The target was an S-protein homolog from lamiids.

Target sequence: MTTTTTTTATVVVSVLSLLFHISAGETYVYDNGLKATLFPNIEITLANDYHRPIYFMCKNTDKDKKLHPLGVGETYRFNFTQVAFPMRWCFLYINSHTHGFLWVYNMRSRCTKCFWSITNFPNLYRTDRVRWERQKLFLPLGFDITQFLVRESSLWP

Starting minibinder sequence: NEDDFEYDVFMALDRLKDLYEAGELTEEDVDEAEEMLDDSGEIDPDRREMYREYLEKLKALFE

Backbone model:
């Protein structure tokens, strides 16, 4: 039985927790090219740095299937284990001009604690370049975003 | 347009991920997605290459 011990977020997790989530008792596997015990835990943080509430959903999280609000200055964080399929996506609704799908983690990601700052566009912090980089949202023509709605509403400003 | 083409690839990859997690992914599924990527319209070349890298790792599961 593998017991995953959930460490309660420390008082410093909001700012300095990037390096402090450590699994105890890990065991190395020999070097035949299989590193089954070394699949890292990936943490994604979305921070609303925009001046209004935004809305989001992230596949395979507790904020899946429908849009959820993220208030000004609020953050959402989730984890997953990097395995053969490290691709993760969210749908973001920032405003009527800026909304769509986003790979919040993909094959080119180099972070284990990945920070997204959402302004009028999503921005990924590139630790390897020590800077924020704007990322593109994509949305096909005719995509029906109403399937993500919790209820009526004006469908956002 | 680029978003329509990229969305089609996006959905194909998301389907492969779901199949893998369900233990139902086959080599044919990966081959179909690779064909879709090859046949897709204009996509940012760097992102197309990223998607190809992803599919190549999946194909390696069947060797």
């Amino acid at each position: 039985m593998t017991t995953t011990t959930t460490t309660t977020a420390t008082v410093v997790v909001s700012v300095l927790s990037l390096l402090f989530h450590i699994s105890a008792g890990e065991t190395y596997v020999y070097d035949n090219g299989l590193k089954a015990t070394l699949f890292p835990n990936i943490e994604i943080t979305l921070a609303n740095d925009y001046h209004r509430p935004i809305y989001f959903m992230c596949k395979n999280t507790d904020k899946d299937k429908k849009l959820h609000p993220l208030g000004v200055g609020e953050t959402y964080r989730f984890n997953f284990t990097q395995v053969a399929f490290p691709m993760r996506w969210c749908f973001l609704y920032i405003n009527s001009h800026t909304h769509g799908f986003l790979w919040v983690y993909n094959m080119r990601s180099r972070c284990t604690k990945c920070f997204w700052s959402i302004t009028n566009f999503p921005n990924l912090y590139r630790t390897d370049r020590v800077r924020w980089e704007r990322q593109k949202l994509f949305l096909p023509l005719g995509f029906d975003i109403t399937q993500f709605l919790v209820r009526e509403s004006s469908l956002w400003p | 347009n680029e978003d329509d083409f990229e969305y089609d690839v996006f959905m194909a990859l998301d389907r492969l991920k779901d199949l893998y997690e369900a233990g139902e992914l086959t080599e044919e599924d990966v081959d179909e997605a690779e064909e879709m990527l090859d046949d897709s319209g204009e996509i940012d070349p760097d992102r197309r290459e990223m998607y190809r890298e992803y599919l190549e790792k999946l194909k390696a599961l069947f060797e």

All structures and outcomes below were predicted computationally, and none has been tested by experiment.

The first mutant combined E2R, Y7M and K57L. Binder Glu2 had formed a salt bridge with target Lys136, Tyr7 had packed against target Phe101, Pro140 and Phe143, and Lys57 against target Met107. As a result of these substitutions, predicted affinity was neither gained nor lost, and they were not kept. Arg2 found no stable partner, but Met7 preserved the hydrophobic contacts and Leu57 added target Phe85, possibly offsetting the lost salt bridge.

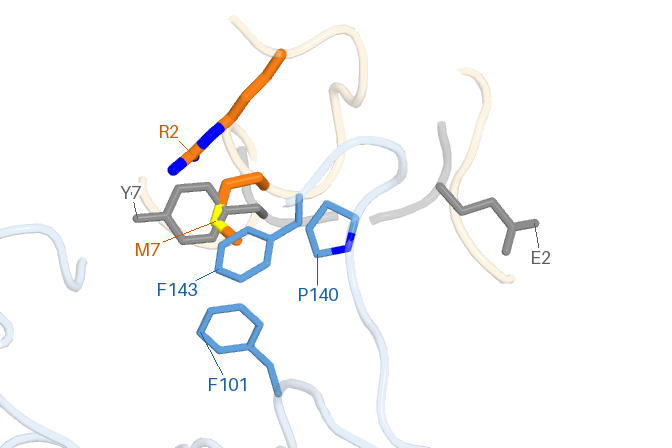
Y7M and E2R with target Phe101, Pro140 and Phe143; old side chains are gray, new ones orange and target residues blue. Each close-up shows one of several predicted models, with close polar atoms joined by dashes; only those that persist from model to model count as bonds in the text.

E6Y replaced a binder glutamate lying against target Phe138. This variant's predicted engagement with the target faded sharply. No reliable pose emerged, leaving it unclear why an aromatic side chain fared so poorly beside a phenylalanine.

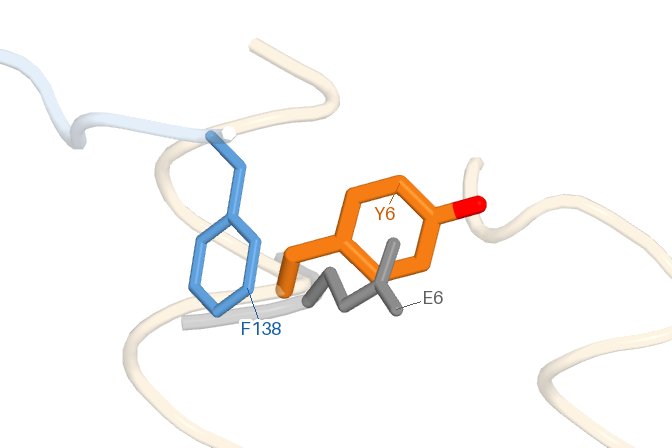
E6Y with target Phe138.

K17H altered a binder lysine that touched target Phe85 and sat close to the positively charged target Arg88. With K17H in place, predicted binding rose greatly, and the mutant became the working design. His17 kept the Phe85 contact, and binder Leu13 gained one with target Trp103. Histidine is mostly uncharged at neutral pH, so it probably relieved repulsion from Arg88.

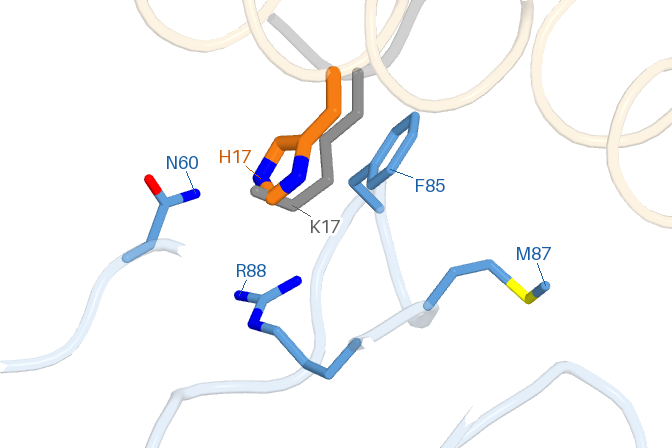
K17H with target Asn60, Phe85, Met87 and Arg88.

D3E, E6D and L16F were tested together. Binder Asp3 had paired with target Lys136, touched Phe138 and Leu139, and hydrogen-bonded to the Leu139 backbone; Glu6 had met target Phe138, and Leu16 had grazed target Phe85. The binder bearing them fell far below the working design in the predictions. It could not be placed reliably. Both acidic substitutions conserved charge, so side-chain length may have mattered, although L16F could also have been responsible.

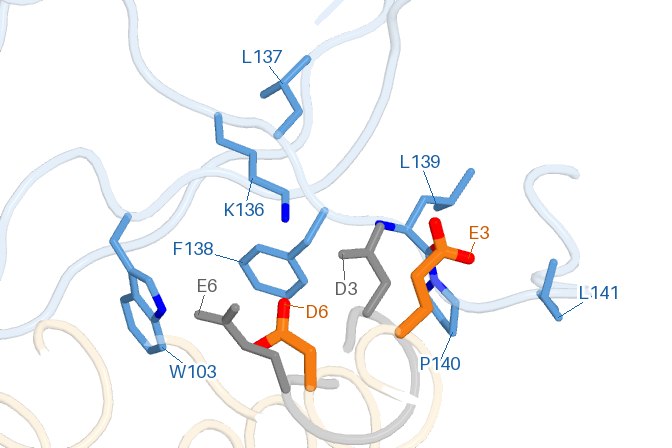
D3E and E6D overlaid on the earlier pose, with target Trp103 and Lys136 through Leu141.

Another mutant carried E6L, L16K and R47E. Binder Glu6 had rested on target Phe138, while Leu16 had only brushed target Phe85, and Arg47 target Trp103 and Phe138. As a result of the substitutions, much predicted affinity was lost. With no dependable pose, the loss of Glu6 could not be separated from the charge changes near these aromatic residues.

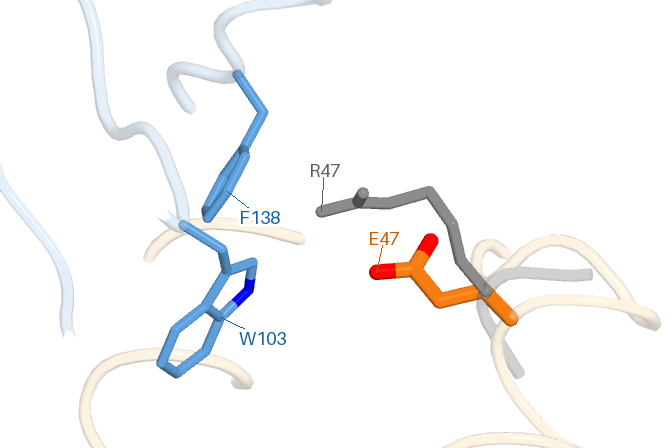
R47E overlaid on the earlier pose, with target Trp103 and Phe138.

L13M, H17F and L58T changed binder Leu13, which lay on target Trp103, and His17 and Leu58, both on target Phe85. The variant's modelled engagement faded. Phe17 reached target Asn60, Phe85 and Arg88, and Thr58 still met Phe85, but Met13 made no lasting contact. Weaker packing at Trp103 may have contributed.

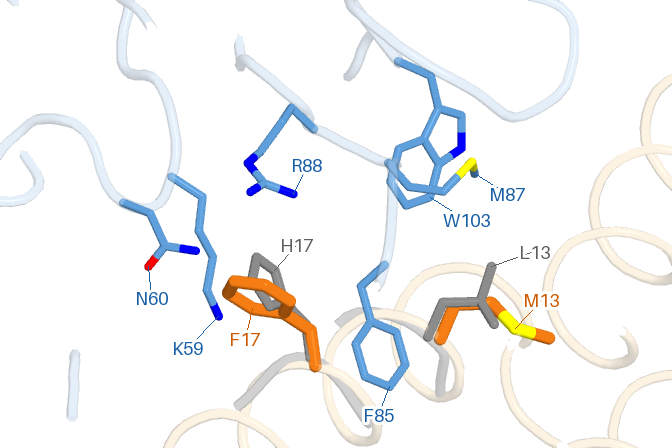
H17F and L13M with target Lys59, Asn60, Phe85, Met87, Arg88 and Trp103.

Y20L, Y54F and K57Y involved binder Tyr20, against target Ala84; Tyr54, against target Phe85, Pro86, Met87 and Met107; and Lys57, against target Met107. With these in place, predicted binding rose, and all three joined K17H in the working design. Leu20 touched both Ala84 and Phe85, and Phe54 kept the tyrosine's partners. Tyr57 packed on target Ala84, Pro86 and Met107 and hydrogen-bonded to the Val83 backbone. Fuller coverage of this nonpolar loop probably helped, although no substitution was tested alone.

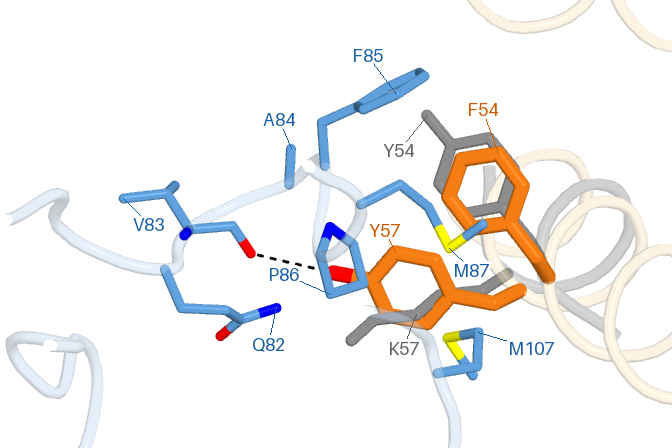
Y54F and K57Y with target Gln82 through Met87 and Met107.

E53K reversed the charge of a binder glutamate paired with target Arg108. The binder bearing it was predicted to perform like the working design, which stayed unchanged. Lys53 only grazed target Met107, suggesting that the salt bridge had contributed little.

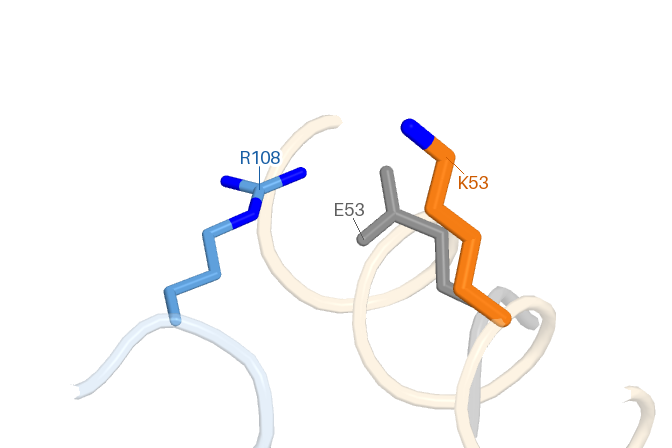
E53K with target Arg108.

E6N, E53D and L58I replaced binder residues that had contacted target Phe138, Arg108 and Phe85, respectively. As a result, computed affinity dropped steeply. The pose shifted, Asn6 had no stable partner, and Asp53 and Ile58 made only marginal contacts. Binder Asp3 also lost its bond to the target Leu139 backbone, suggesting that the start of the first helix had loosened.

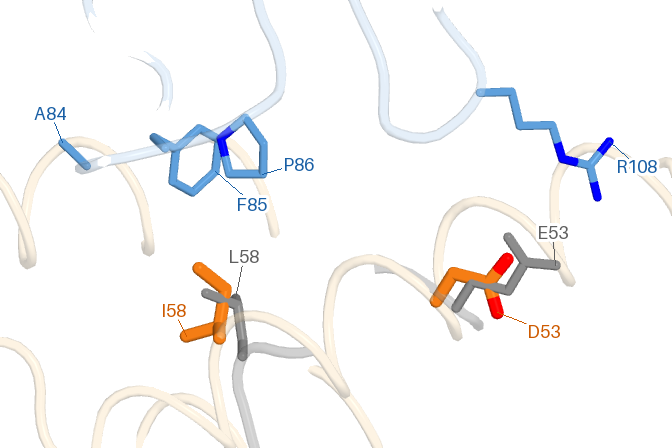
E53D and L58I with target Ala84, Phe85, Pro86 and Arg108.

E6L was next combined with D14S and E21M. Binder Glu6 had touched target Phe138, Asp14 had formed a salt bridge with target Lys59 and a hydrogen bond with Trp89, and Glu21 had hydrogen-bonded to target Asn60. The variant's predicted engagement faded markedly. Leu6 still met Phe138, and Ser14 hydrogen-bonded to Lys59 and the target Pro157 backbone, but Met21 had no steady partner. Neutral serine may have been a poor replacement for the charge pairing with Lys59.

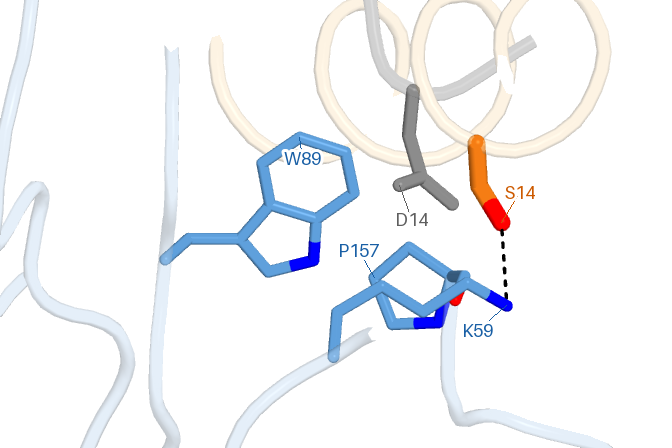
D14S with target Lys59, Trp89 and Pro157.

E6N was then tested alone, exchanging the binder glutamate on target Phe138 for a shorter, neutral side chain. With E6N in place, predicted binding fell sharply. No trustworthy pose was obtained. Together with E6Y, this suggested a need for glutamate itself, perhaps for its combination of reach and charge near target Lys136, although the Phe138 contact alone did not explain it.

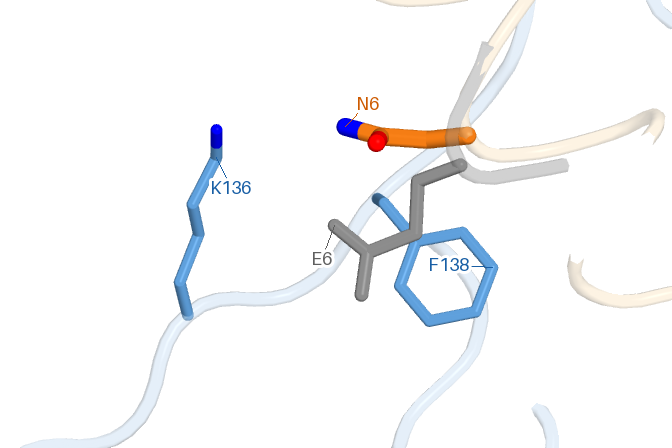
E6N overlaid on the earlier pose, with target Lys136 and Phe138.

D3Y replaced the binder aspartate that touched target Phe138 and Leu139 and hydrogen-bonded to the Leu139 backbone. The binder bearing it was predicted to underperform the working design by a wide margin. Tyr3 merely brushed target Leu141, and binder Asp4 lost its bond to that residue's backbone. The bulky ring probably could not reproduce the close polar fit of aspartate.

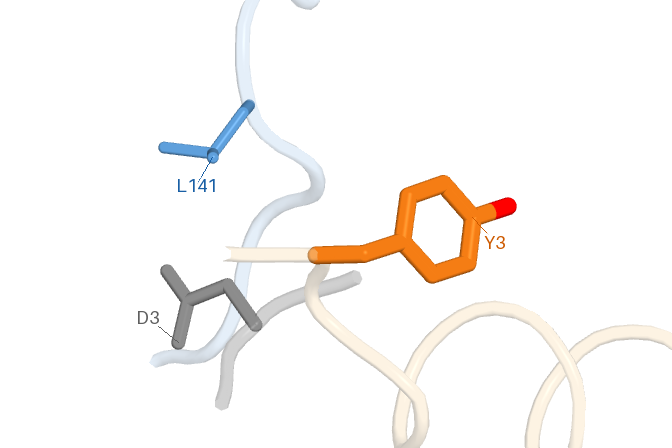
D3Y with target Leu141, the old binder overlaid on the new pose.

L16G, H17N and F54D changed three binder residues on target Phe85; His17 had also touched target Lys59 and Arg88, and Phe54 target Pro86, Met87 and Met107. As a result, predicted affinity was lost. Gly16 hardly reached Phe85, and Asn17 kept only that contact. Asp54 hydrogen-bonded to the Met107 backbone but left Phe85 and Pro86. The smaller side chains probably covered too little of the hydrophobic loop.

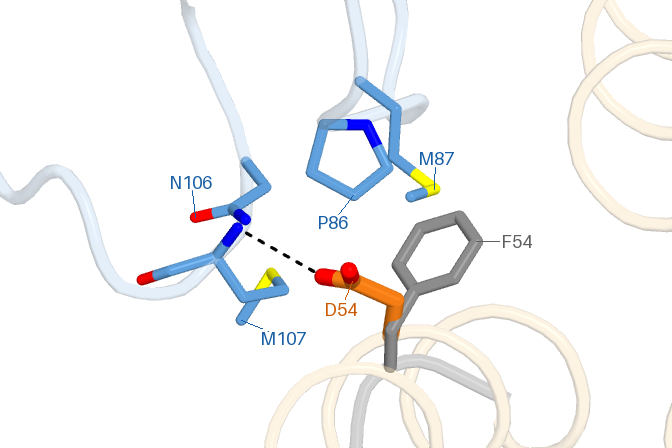
F54D with target Pro86, Met87, Asn106 and Met107, the old binder overlaid on the new pose.

Y51R replaced a binder tyrosine that packed against target Met87 and Trp103 and hydrogen-bonded to the latter. The variant's modelled engagement faded severely. Arg51 made no stable contact, and the pose shifted. A flexible, charged side chain apparently could not stand in for the ring and hydroxyl at this largely nonpolar site.

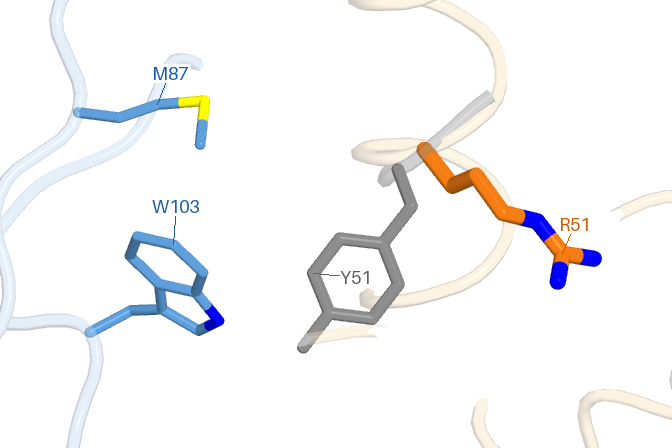
Y51R with target Met87 and Trp103.

E6N, L13F and E53D altered the binder's contacts with target Phe138, Trp103 and Arg108, respectively. With these in place, predicted binding fell steeply. The binder had no reliable placement. Because E6N alone had done the same, little could be inferred about the other two substitutions.

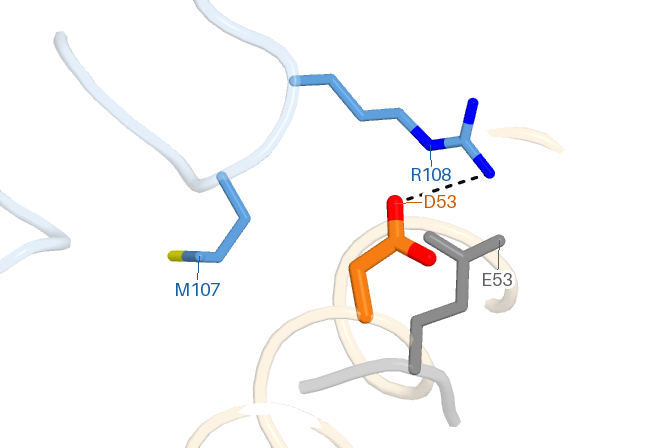
E53D with target Met107 and Arg108.

L16A, H17N and E53D shortened binder Leu16, on target Phe85; His17, on target Lys59, Phe85 and Arg88; and Glu53, paired with target Arg108. The binder bearing them was predicted to perform far worse than the working design. In a shifted pose, Ala16 had no steady contact, Asn17 hydrogen-bonded to the target Met87 backbone, and Asp53 lay on target Met107. Reduced packing around Phe85 was again a plausible cause.

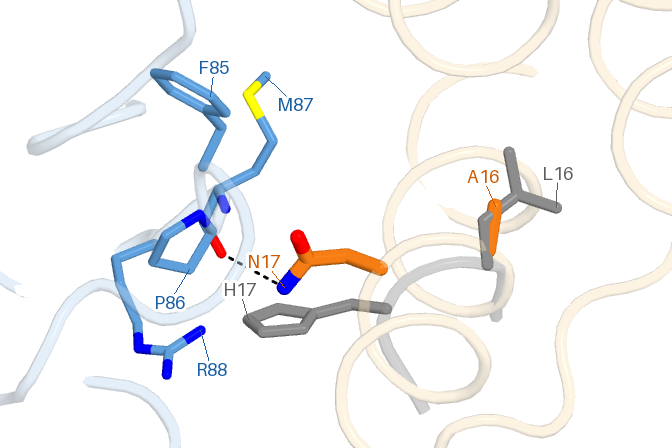
H17N and L16A with target Phe85, Pro86, Met87 and Arg88, the old binder overlaid on the new pose.

The best design overall carried K17H, Y20L, Y54F and K57Y. It had a confidently modelled interface and was predicted to bind far better than the starting design.

Final sequence: NEDDFEYDVFMALDRLHDLLEAGELTEEDVDEAEEMLDDSGEIDPDRREMYREFLEYLKALFE

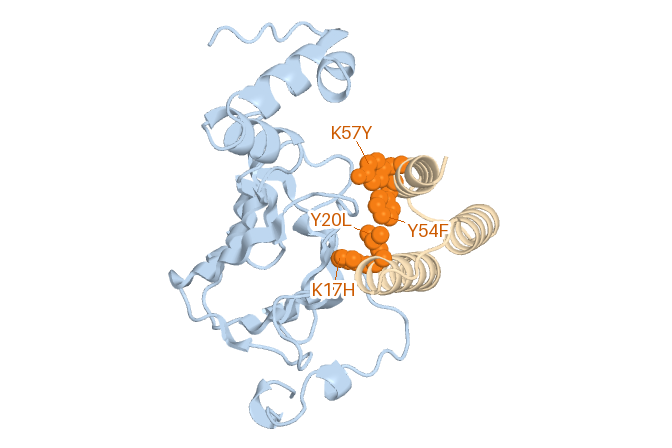
The final complex, with the target pale blue, the binder pale orange and side chains that differ from the start as orange spheres.

The predictions favored broad hydrophobic coverage of target Ala84 through Met87 and Met107, supplied by binder Leu16, Leu20, Phe54, Tyr57 and Leu58, with histidine rather than lysine at binder position 17 near target Arg88. They also favored keeping binder Tyr51 on target Trp103, and Asp3 and Glu6 against the target loop around Phe138. Binder Phe10, which was never varied, and Leu13 packed on Trp103 too, while Asp14 paired with target Lys59; the evidence for keeping Leu13 and Asp14 came only from combined substitutions. The salt bridges from binder Glu2 and Glu53 appeared dispensable, and methionine seemed tolerated at binder position 7. On these predictions, a binder should avoid replacing its Glu6, adding bulk at position 3, placing a positive charge at 17 or 51, or shrinking the side chains around target Phe85.